The surface covered by the nanobody in this study lay where helices met loops on its target, a thioredoxin-like fold domain-containing protein from a Thorarchaeota archaeon. It mixed hydrophobic side chains with charged ones and stretches of accessible backbone. All structures and outcomes here were computed, and none has been confirmed by experiment.

Target sequence: MPGDNAFIPYHSTTSLPLPSGKVRRIHTPGGLALKPTLYLFTQDGCANCPAAKAVVNEAFEGSDVQVRTMDLREMDSDLEYILLEHQIFVASTPAIIVENNGSMKLLYSGKIPDVETIRREVREFR

Starting nanobody, numbered sequentially along the chain: QVQLVESGGGSVQAGGSLRLSCAASGRTSSIKAIAWFRQAPGKERENVAVILLSDDNAYYAESVKGRFTISRDNAKNTVYLQMNSLKPEDTAVYYCAAKTSGRGIVFSYSYYDYWGQGTQVTVSS

Co-folded model of the target and the binder:
Amino acid sequence: MPGDNAFIPYHSTTSLPLPSGKVRRIHTPGGLALKPTLYLFTQDGCANCPAAKAVVNEAFEGSDVQVRTMDLREMDSDLEYILLEHQIFVASTPAIIVENNGSMKLLYSGKIPDVETIRREVREFR
Amino acid sequence: QVQLVESGGGSVQAGGSLRLSCAASGRTSSIKAIAWFRQAPGKERENVAVILLSDDNAYYAESVKGRFTISRDNAKNTVYLQMNSLKPEDTAVYYCAAKTSGRGIVFSYSYYDYWGQGTQVTVSS
Repeated sequence: MPGDNAFIPYHSTTSLPLPSGKVRRIHTPGGLALKPTLYLFTQDGCANCPAAKAVVNEAFEGSDVQVRTMDLREMDSDLEYILLEHQIFVASTPAIIVENNGSMKLLYSGKIPDVETIRREVREFR
Repeated sequence: QVQLVESGGGSVQAGGSLRLSCAASGRTSSIKAIAWFRQAPGKERENVAVILLSDDNAYYAESVKGRFTISRDNAKNTVYLQMNSLKPEDTAVYYCAAKTSGRGIVFSYSYYDYWGQGTQVTVSS
């Protein structure tokens, strides 16, 4: 019998080891389609953060975009590592970051988009 | 237990350069990261650049990438911010800050335990 080195995975997933010891799954191109995640980072004393929350809620309420609003102090070391690996630095708030299929992009820092603009930007992000 | 002293601020014309220094003293072995923050009148404080002391990896706000460089001199416990191609929008008080906890996020100013008194940078048209 030939050796059993013919195992070929039928579905490819790239895994990113994280500081906590957990593993983040990163789907490669050609995998299952994923729905985007939108991060809205806030902090105490952020004058524009209430308006940013309102825009993001209006834009994506009831949609398939997963919105995660969090204070910078709620960011754990795993998420920080992921952002820094993508060269994303949160310098000011509100900060709006989109993630889909292992890709991430900082859309806004210290600024608030209008609803239709951010809908289009997230729709176009793959 | 950690003291930070900024220097190198001043006035320059747009397009000019300045180099800020942050001298650390006291229990400097406890420092995990040093950052520069800035605050213009009527604006919120923003994080400009961070250097991680474990590996000297540096990170920059988008508004300063390609123009500013953070670096350090290990022998002198000093961190520098080289600011090139300065714009009027860079006018602010610049603060260095030190994070001594291994916990928390380098982005948030609330995790920085020690702060300098600030140095004024003014960029005129």

At the start, the binder's CDR3 loop lay against target L72, R73, M75, E80, L83, L84, F89 and V90. Its CDR2 residues V50 and Y59 also met target F89, while framework E44, N47 and K65 hydrogen-bonded to the backbone of target A47, A91 and Q87, respectively. Each trial changed the current lead, initially this design.

## Trial 1: four positions in CDR3

With G104K+I105L+F107Y+Y111N, the binder was predicted to bind less readily than the current lead. No reliable pose emerged, so the new contacts were unknown. Binder G104 had grazed target E80, I105 had lain against M75 and E80, F107 had occupied a hydrophobic patch, and Y111 had hydrogen-bonded to the R73 backbone. No single change could be blamed, and the set was dropped.

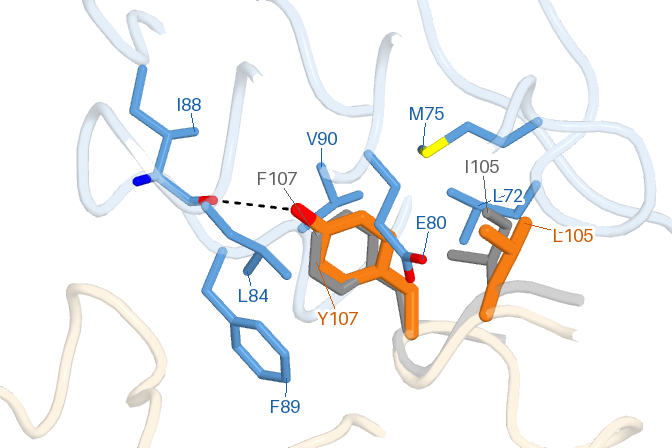
F107Y and I105L near target M75, E80, L84 and F89, with old side chains gray, new ones orange and target residues blue. Only one of the repeated predictions is pictured each time, with dashes for its possible hydrogen bonds; the text follows the consensus of the predictions, so the two can differ.

## Trial 2: CDR2 and CDR3 together

Y59R+I105Y+V106L+F107Y greatly impaired predicted binding and was discarded. The complex had no dependable pose. Binder Y59 and F107 had both rested on target L84 and F89, so a charge and a hydroxyl may have been unwelcome on that nonpolar surface. The larger side chains at binder 105 and 106, beside target E80, could also have contributed.

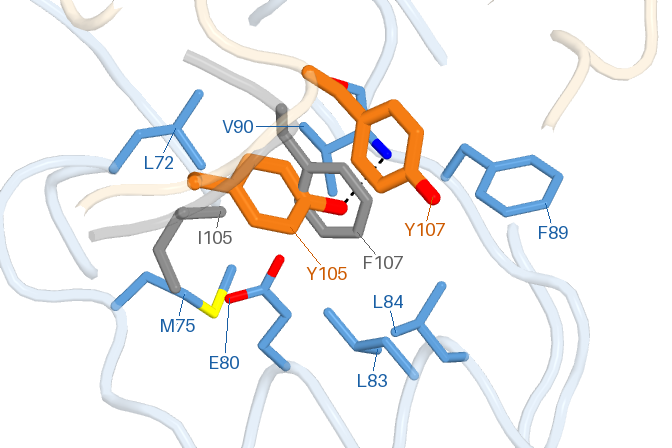
I105Y and F107Y near target M75, E80, L83, L84 and F89.

## Trial 3: positions 105 and 106

I105T+V106L was computed to reduce affinity, leaving the starting design in front. Binder I105 had touched target M75 and E80, and the backbone of V106 had hydrogen-bonded to E80. Threonine offers less nonpolar surface and leucine branches differently from valine, but without a trustworthy pose neither explanation could be checked.

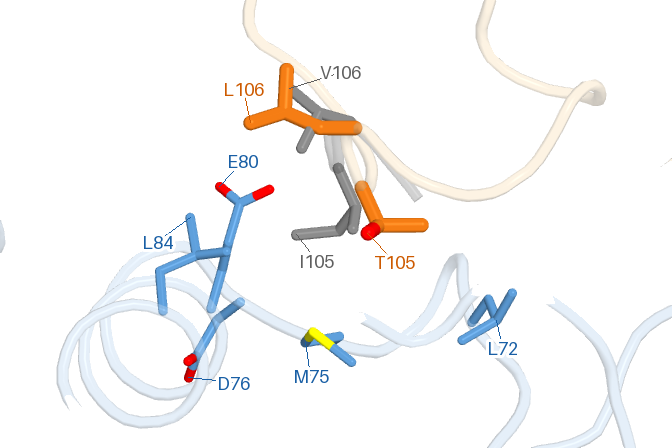
I105T and V106L laid onto the earlier design's pose, near target M75, E80 and L84.

## Trial 4: positions 59, 104, 106 and 107

For the binder carrying Y59R+G104T+V106I+F107W, predicted association was strongly disfavored relative to the current lead, which was retained. Again the binder could not be placed with confidence. Tryptophan may have been too bulky for the space binder F107 had filled, and arginine may have replaced Y59 poorly against target L84 and F89. The changes near target E80 could not be judged separately.

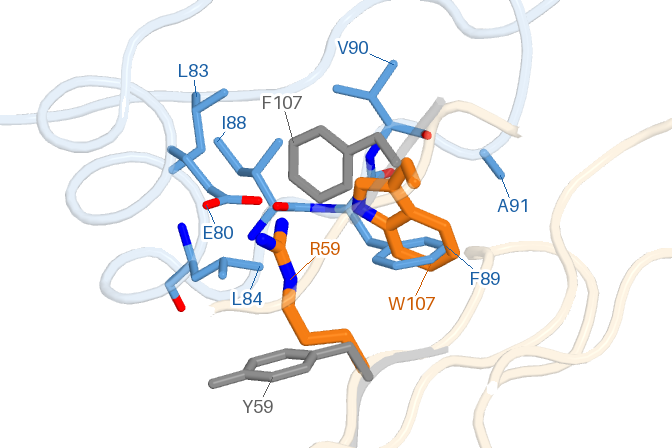
F107W and Y59R laid onto the earlier design's pose, near target L83, L84, F89 and V90.

## Trial 5: CDR1 and CDR3 together

I34M+V106S+F107L+S108L was a large predicted regression and was set aside. No convincing pose was found. Binder I34, in CDR1, had made no steady contact, whereas V106, F107 and S108 had engaged target E80, the hydrophobic patch and L72, respectively. The loss probably arose in CDR3, though the trial could not say where.

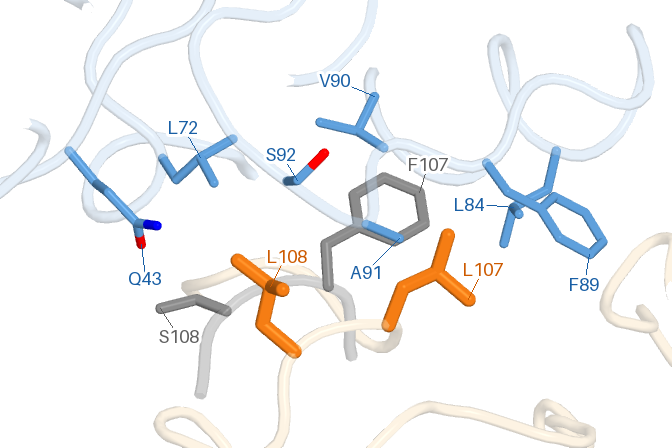
F107L and S108L near target Q43, L72, F89 and V90.

## Trial 6: glycine 104

Given G104A alone, the binder was predicted to bind more readily, and this variant became the current lead. Alanine only brushed target E80, just as glycine had, so its contacts did not explain the gain. Alanine restricts backbone motion more than glycine does, and it may have steadied CDR3 in a shape suited to the target.

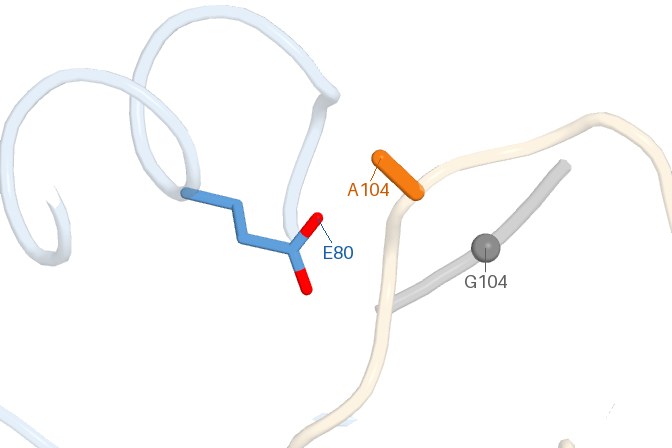
G104A beside target E80, with the old binder laid onto the new pose.

## Trial 7: removing the side chain at 107

F107G severely impaired modelled binding and was not kept. In the current lead, the binder's phenyl ring had touched target L72, M75, E80, L83, L84, F89 and V90. Glycine made only a backbone-to-backbone hydrogen bond with V90, while binder V106 gained packing against E80. Neither seemed to compensate for leaving so much nonpolar surface uncovered.

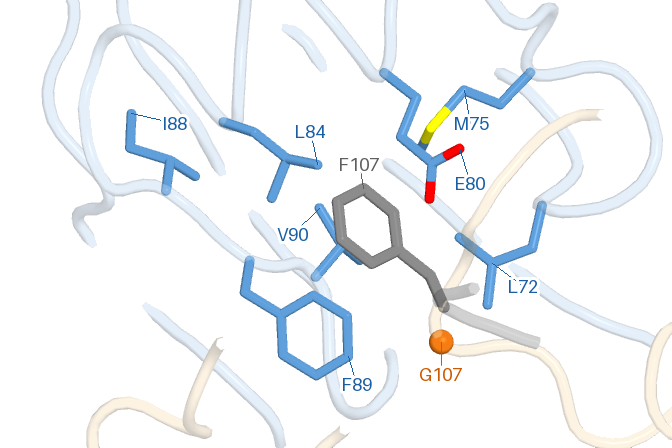
F107G among target L72, M75, L84, F89 and V90.

## Trial 8: positions 102 and 105

G102E+I105N was computed to enhance affinity, and both changes were carried forward. Binder 102 had no steady contact before or after. I105 had touched target E80 and bonded to it through its backbone; N105 lay against M75 and E80 and hydrogen-bonded to the L72 backbone, a natural partner for an amide. Binder Y109 also reached target Q43 and the D44 backbone. Asparagine seemed the likelier contributor, but it was not tested alone.

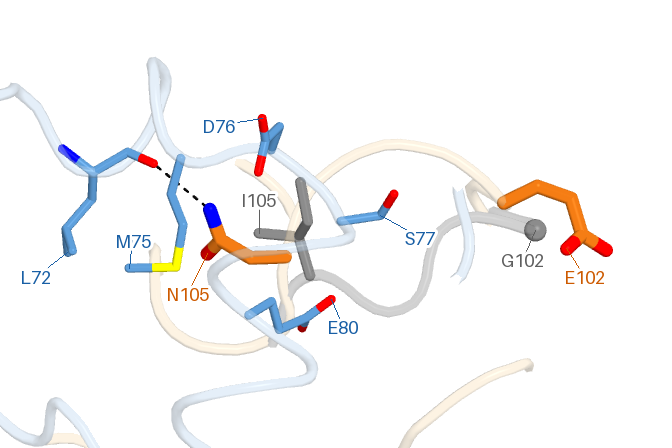
I105N and G102E, shown with target L72, M75, D76 and E80.

## Trial 9: positions 50, 106, 108 and 110

With V50A+V106I+S108L+S110D, predicted association was favored over the current lead, which this variant replaced. Binder A50 still met target F89. I106 kept the backbone bond to E80 and added packing on L84 and F89, while L108 extended serine's contact with L72 to Q43 and R73. D110 formed a salt bridge with R73, which serine had hardly reached.

Binder F107 lost touch with target L72, and Y109 and Y111 lost their hydrogen bonds to the D44 and R73 backbones. Broader packing and charge pairing apparently outweighed these losses, although the credit belonged to the set as a whole.

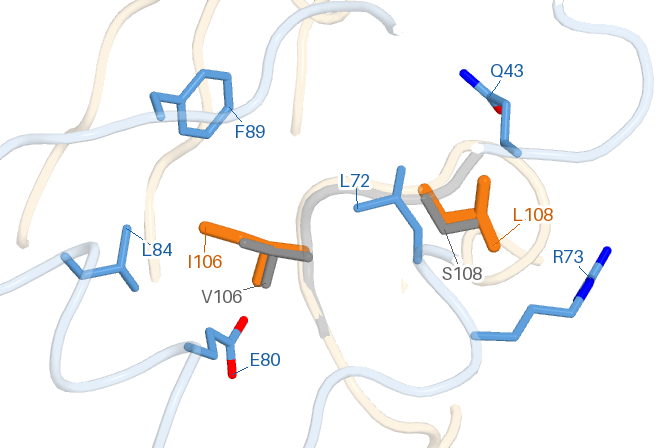
S108L and V106I near target Q43, L72, R73, L84 and F89.

## Trial 10: isoleucine at 107

F107I marked a steep predicted decline from the current lead and was dropped. The binder adopted a different pose, in which isoleucine lay against target L72, V90, A91 and S92, away from phenylalanine's partners M75, L84 and F89. Hydrophobicity alone was apparently insufficient, and the reach and flatness of the ring probably mattered.

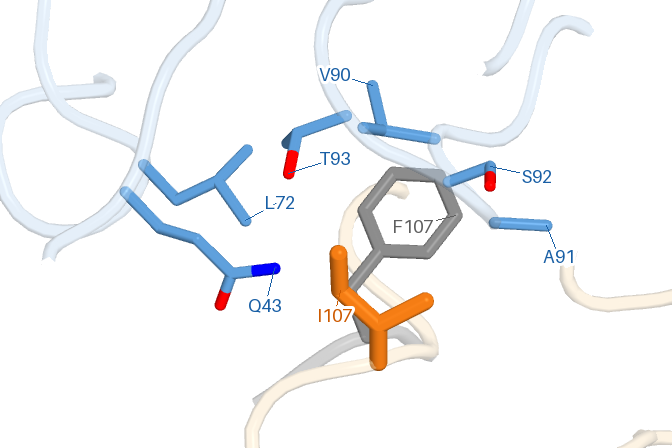
F107I near target L72, V90, A91 and S92, with the old binder laid onto the new pose.

## Trial 11: position 34

With I34M, the binder was expected to bind about as before, so the current lead stood. Neither side chain at this CDR1 position made steady contact with the target. That tolerance suggested I34M had not caused the loss in trial 5, although the surrounding sequence now differed.

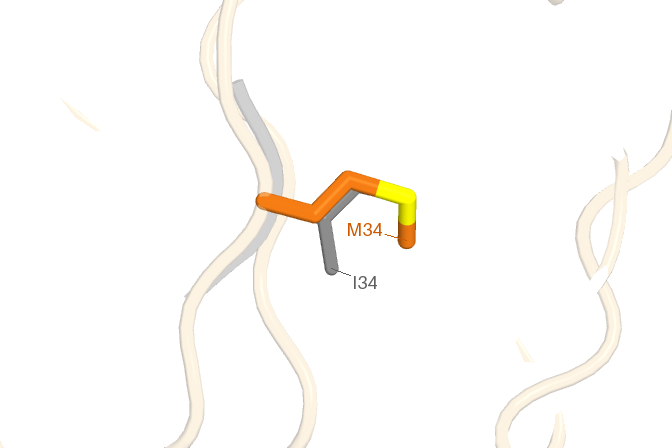
I34M, with no target residue close enough to be drawn.

## Trial 12: positions 106 and 108

I106V+L108I sharply weakened predicted binding and was discarded. Binder V106 kept the backbone bond to target E80 but no longer reached L84 or F89. I108 retained L72 and R73 but lost Q43, and binder N105 parted from M75. Removing a methyl group and moving a branch point seemed enough to loosen the fit, though their shares of the effect were unknown.

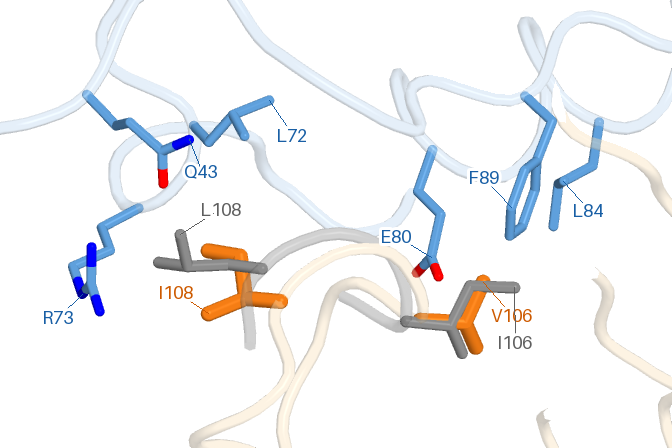
L108I and I106V near target Q43, L72, R73, L84 and F89.

## Trial 13: positions 107, 108, 110 and 111

F107A+L108T+D110S+Y111L was computed to reduce affinity greatly, and the current lead remained. Binder A107 touched only target F89, and T108 merely skimmed L72 and R73. S110 lost the salt bridge, and L111 lost tyrosine's faint contact with R73. A new backbone hydrogen bond from binder N105 to target E80 apparently did little to offset the lost packing and charge pairing.

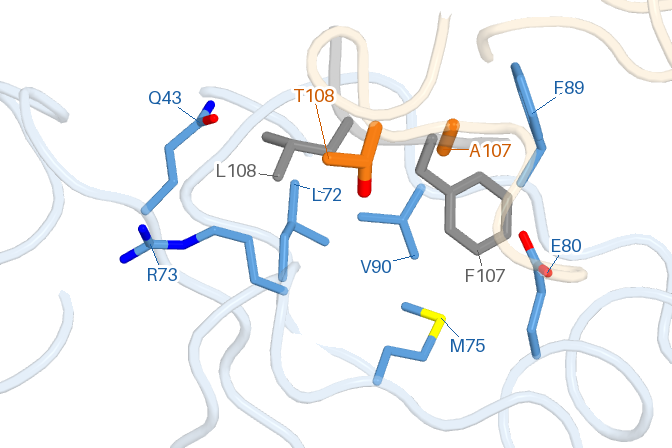
F107A and L108T near target L72, R73, M75 and F89.

## Trial 14: positions 105, 107, 108 and 110

For the binder carrying N105I+F107L+L108S+D110S, modelled association was heavily disfavored, and the set was not adopted. Binder I105 kept target M75 but lost E80 and the hydrogen bond to L72. L107 touched only A91, and neither serine held a steady contact. Three changes restored starting residues, so the loss plausibly combined the undoing of earlier gains with removal of the ring.

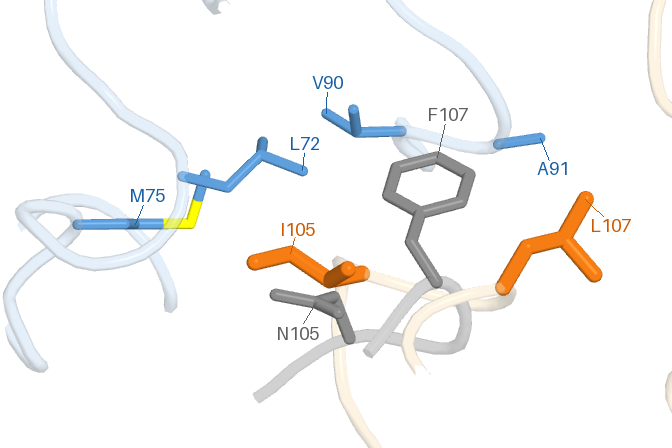
F107L and N105I near target L72, M75, V90 and A91, with the old binder laid onto the new pose.

## Trial 15: leucine at 107

F107L alone was a major predicted setback and was not retained. The pose changed, with leucine against target L72, A91 and S92 and its backbone bonded to that of V90. Like isoleucine, it abandoned M75, L84 and F89. This strengthened the case for the ring and suggested that F107L had contributed to the losses in trials 5 and 14.

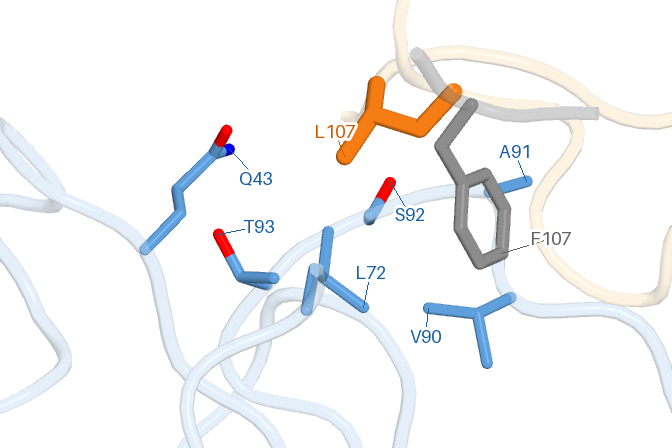
F107L near target L72, V90, A91 and S92, with the old binder laid onto the new pose.

## Trial 16: position 109

With Y109H, the binder was predicted to bind much as before, and the current lead was kept. Tyrosine and histidine each only grazed target Q43. Binder 109 had already lost its hydrogen bond to the target in trial 9, so exchanging rings probably put little at stake.

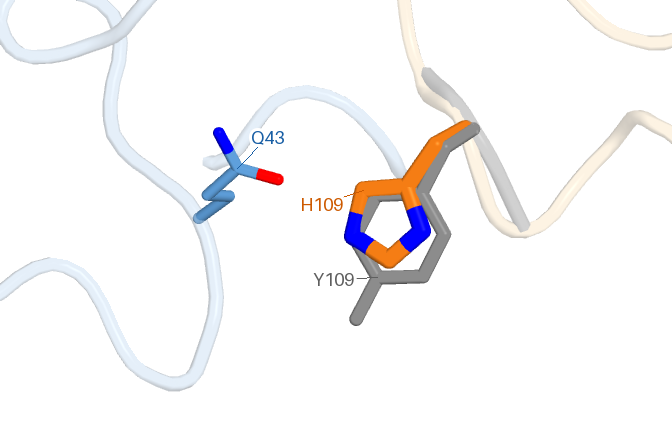
Y109H beside target Q43.

## The resulting design and the target's preferences

The best design overall came from trial 9 and carried V50A+G102E+G104A+I105N+V106I+S108L+S110D. Its predicted binding was far better than that of the starting nanobody, and its interface was modelled with confidence.

Final sequence: QVQLVESGGGSVQAGGSLRLSCAASGRTSSIKAIAWFRQAPGKERENVAAILLSDDNAYYAESVKGRFTISRDNAKNTVYLQMNSLKPEDTAVYYCAAKTSERANIFLYDYYDYWGQGTQVTVSS

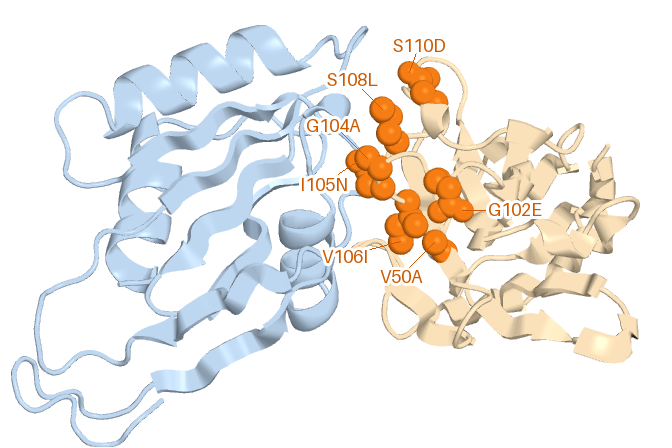
The final complex, with the target pale blue, the binder pale orange and side chains that differ from the start as orange spheres.

Above all, the predictions favored phenylalanine at binder 107, spanning target M75, L84, F89 and V90. Around it they favored isoleucine at 106 against L84 and F89, leucine at 108 against Q43, L72 and R73, an amide at 105 for the L72 backbone, and an acid at 110 opposite R73. These neighboring preferences came from grouped changes, whereas alanine at 104 helped on its own. Binder N47, A50 and Y59 completed the cover over target F89, with E44, N47 and K65 bonding to target backbone. Binder 34 and 109 tolerated the substitutions tried.

The predictions argued against glycine or aliphatic side chains at binder 107, and against trimming 106 while reshaping 108. Tyrosine or tryptophan at 107 and arginine at 59 appeared only in losing combinations, so they remained suspect without being individually ruled out.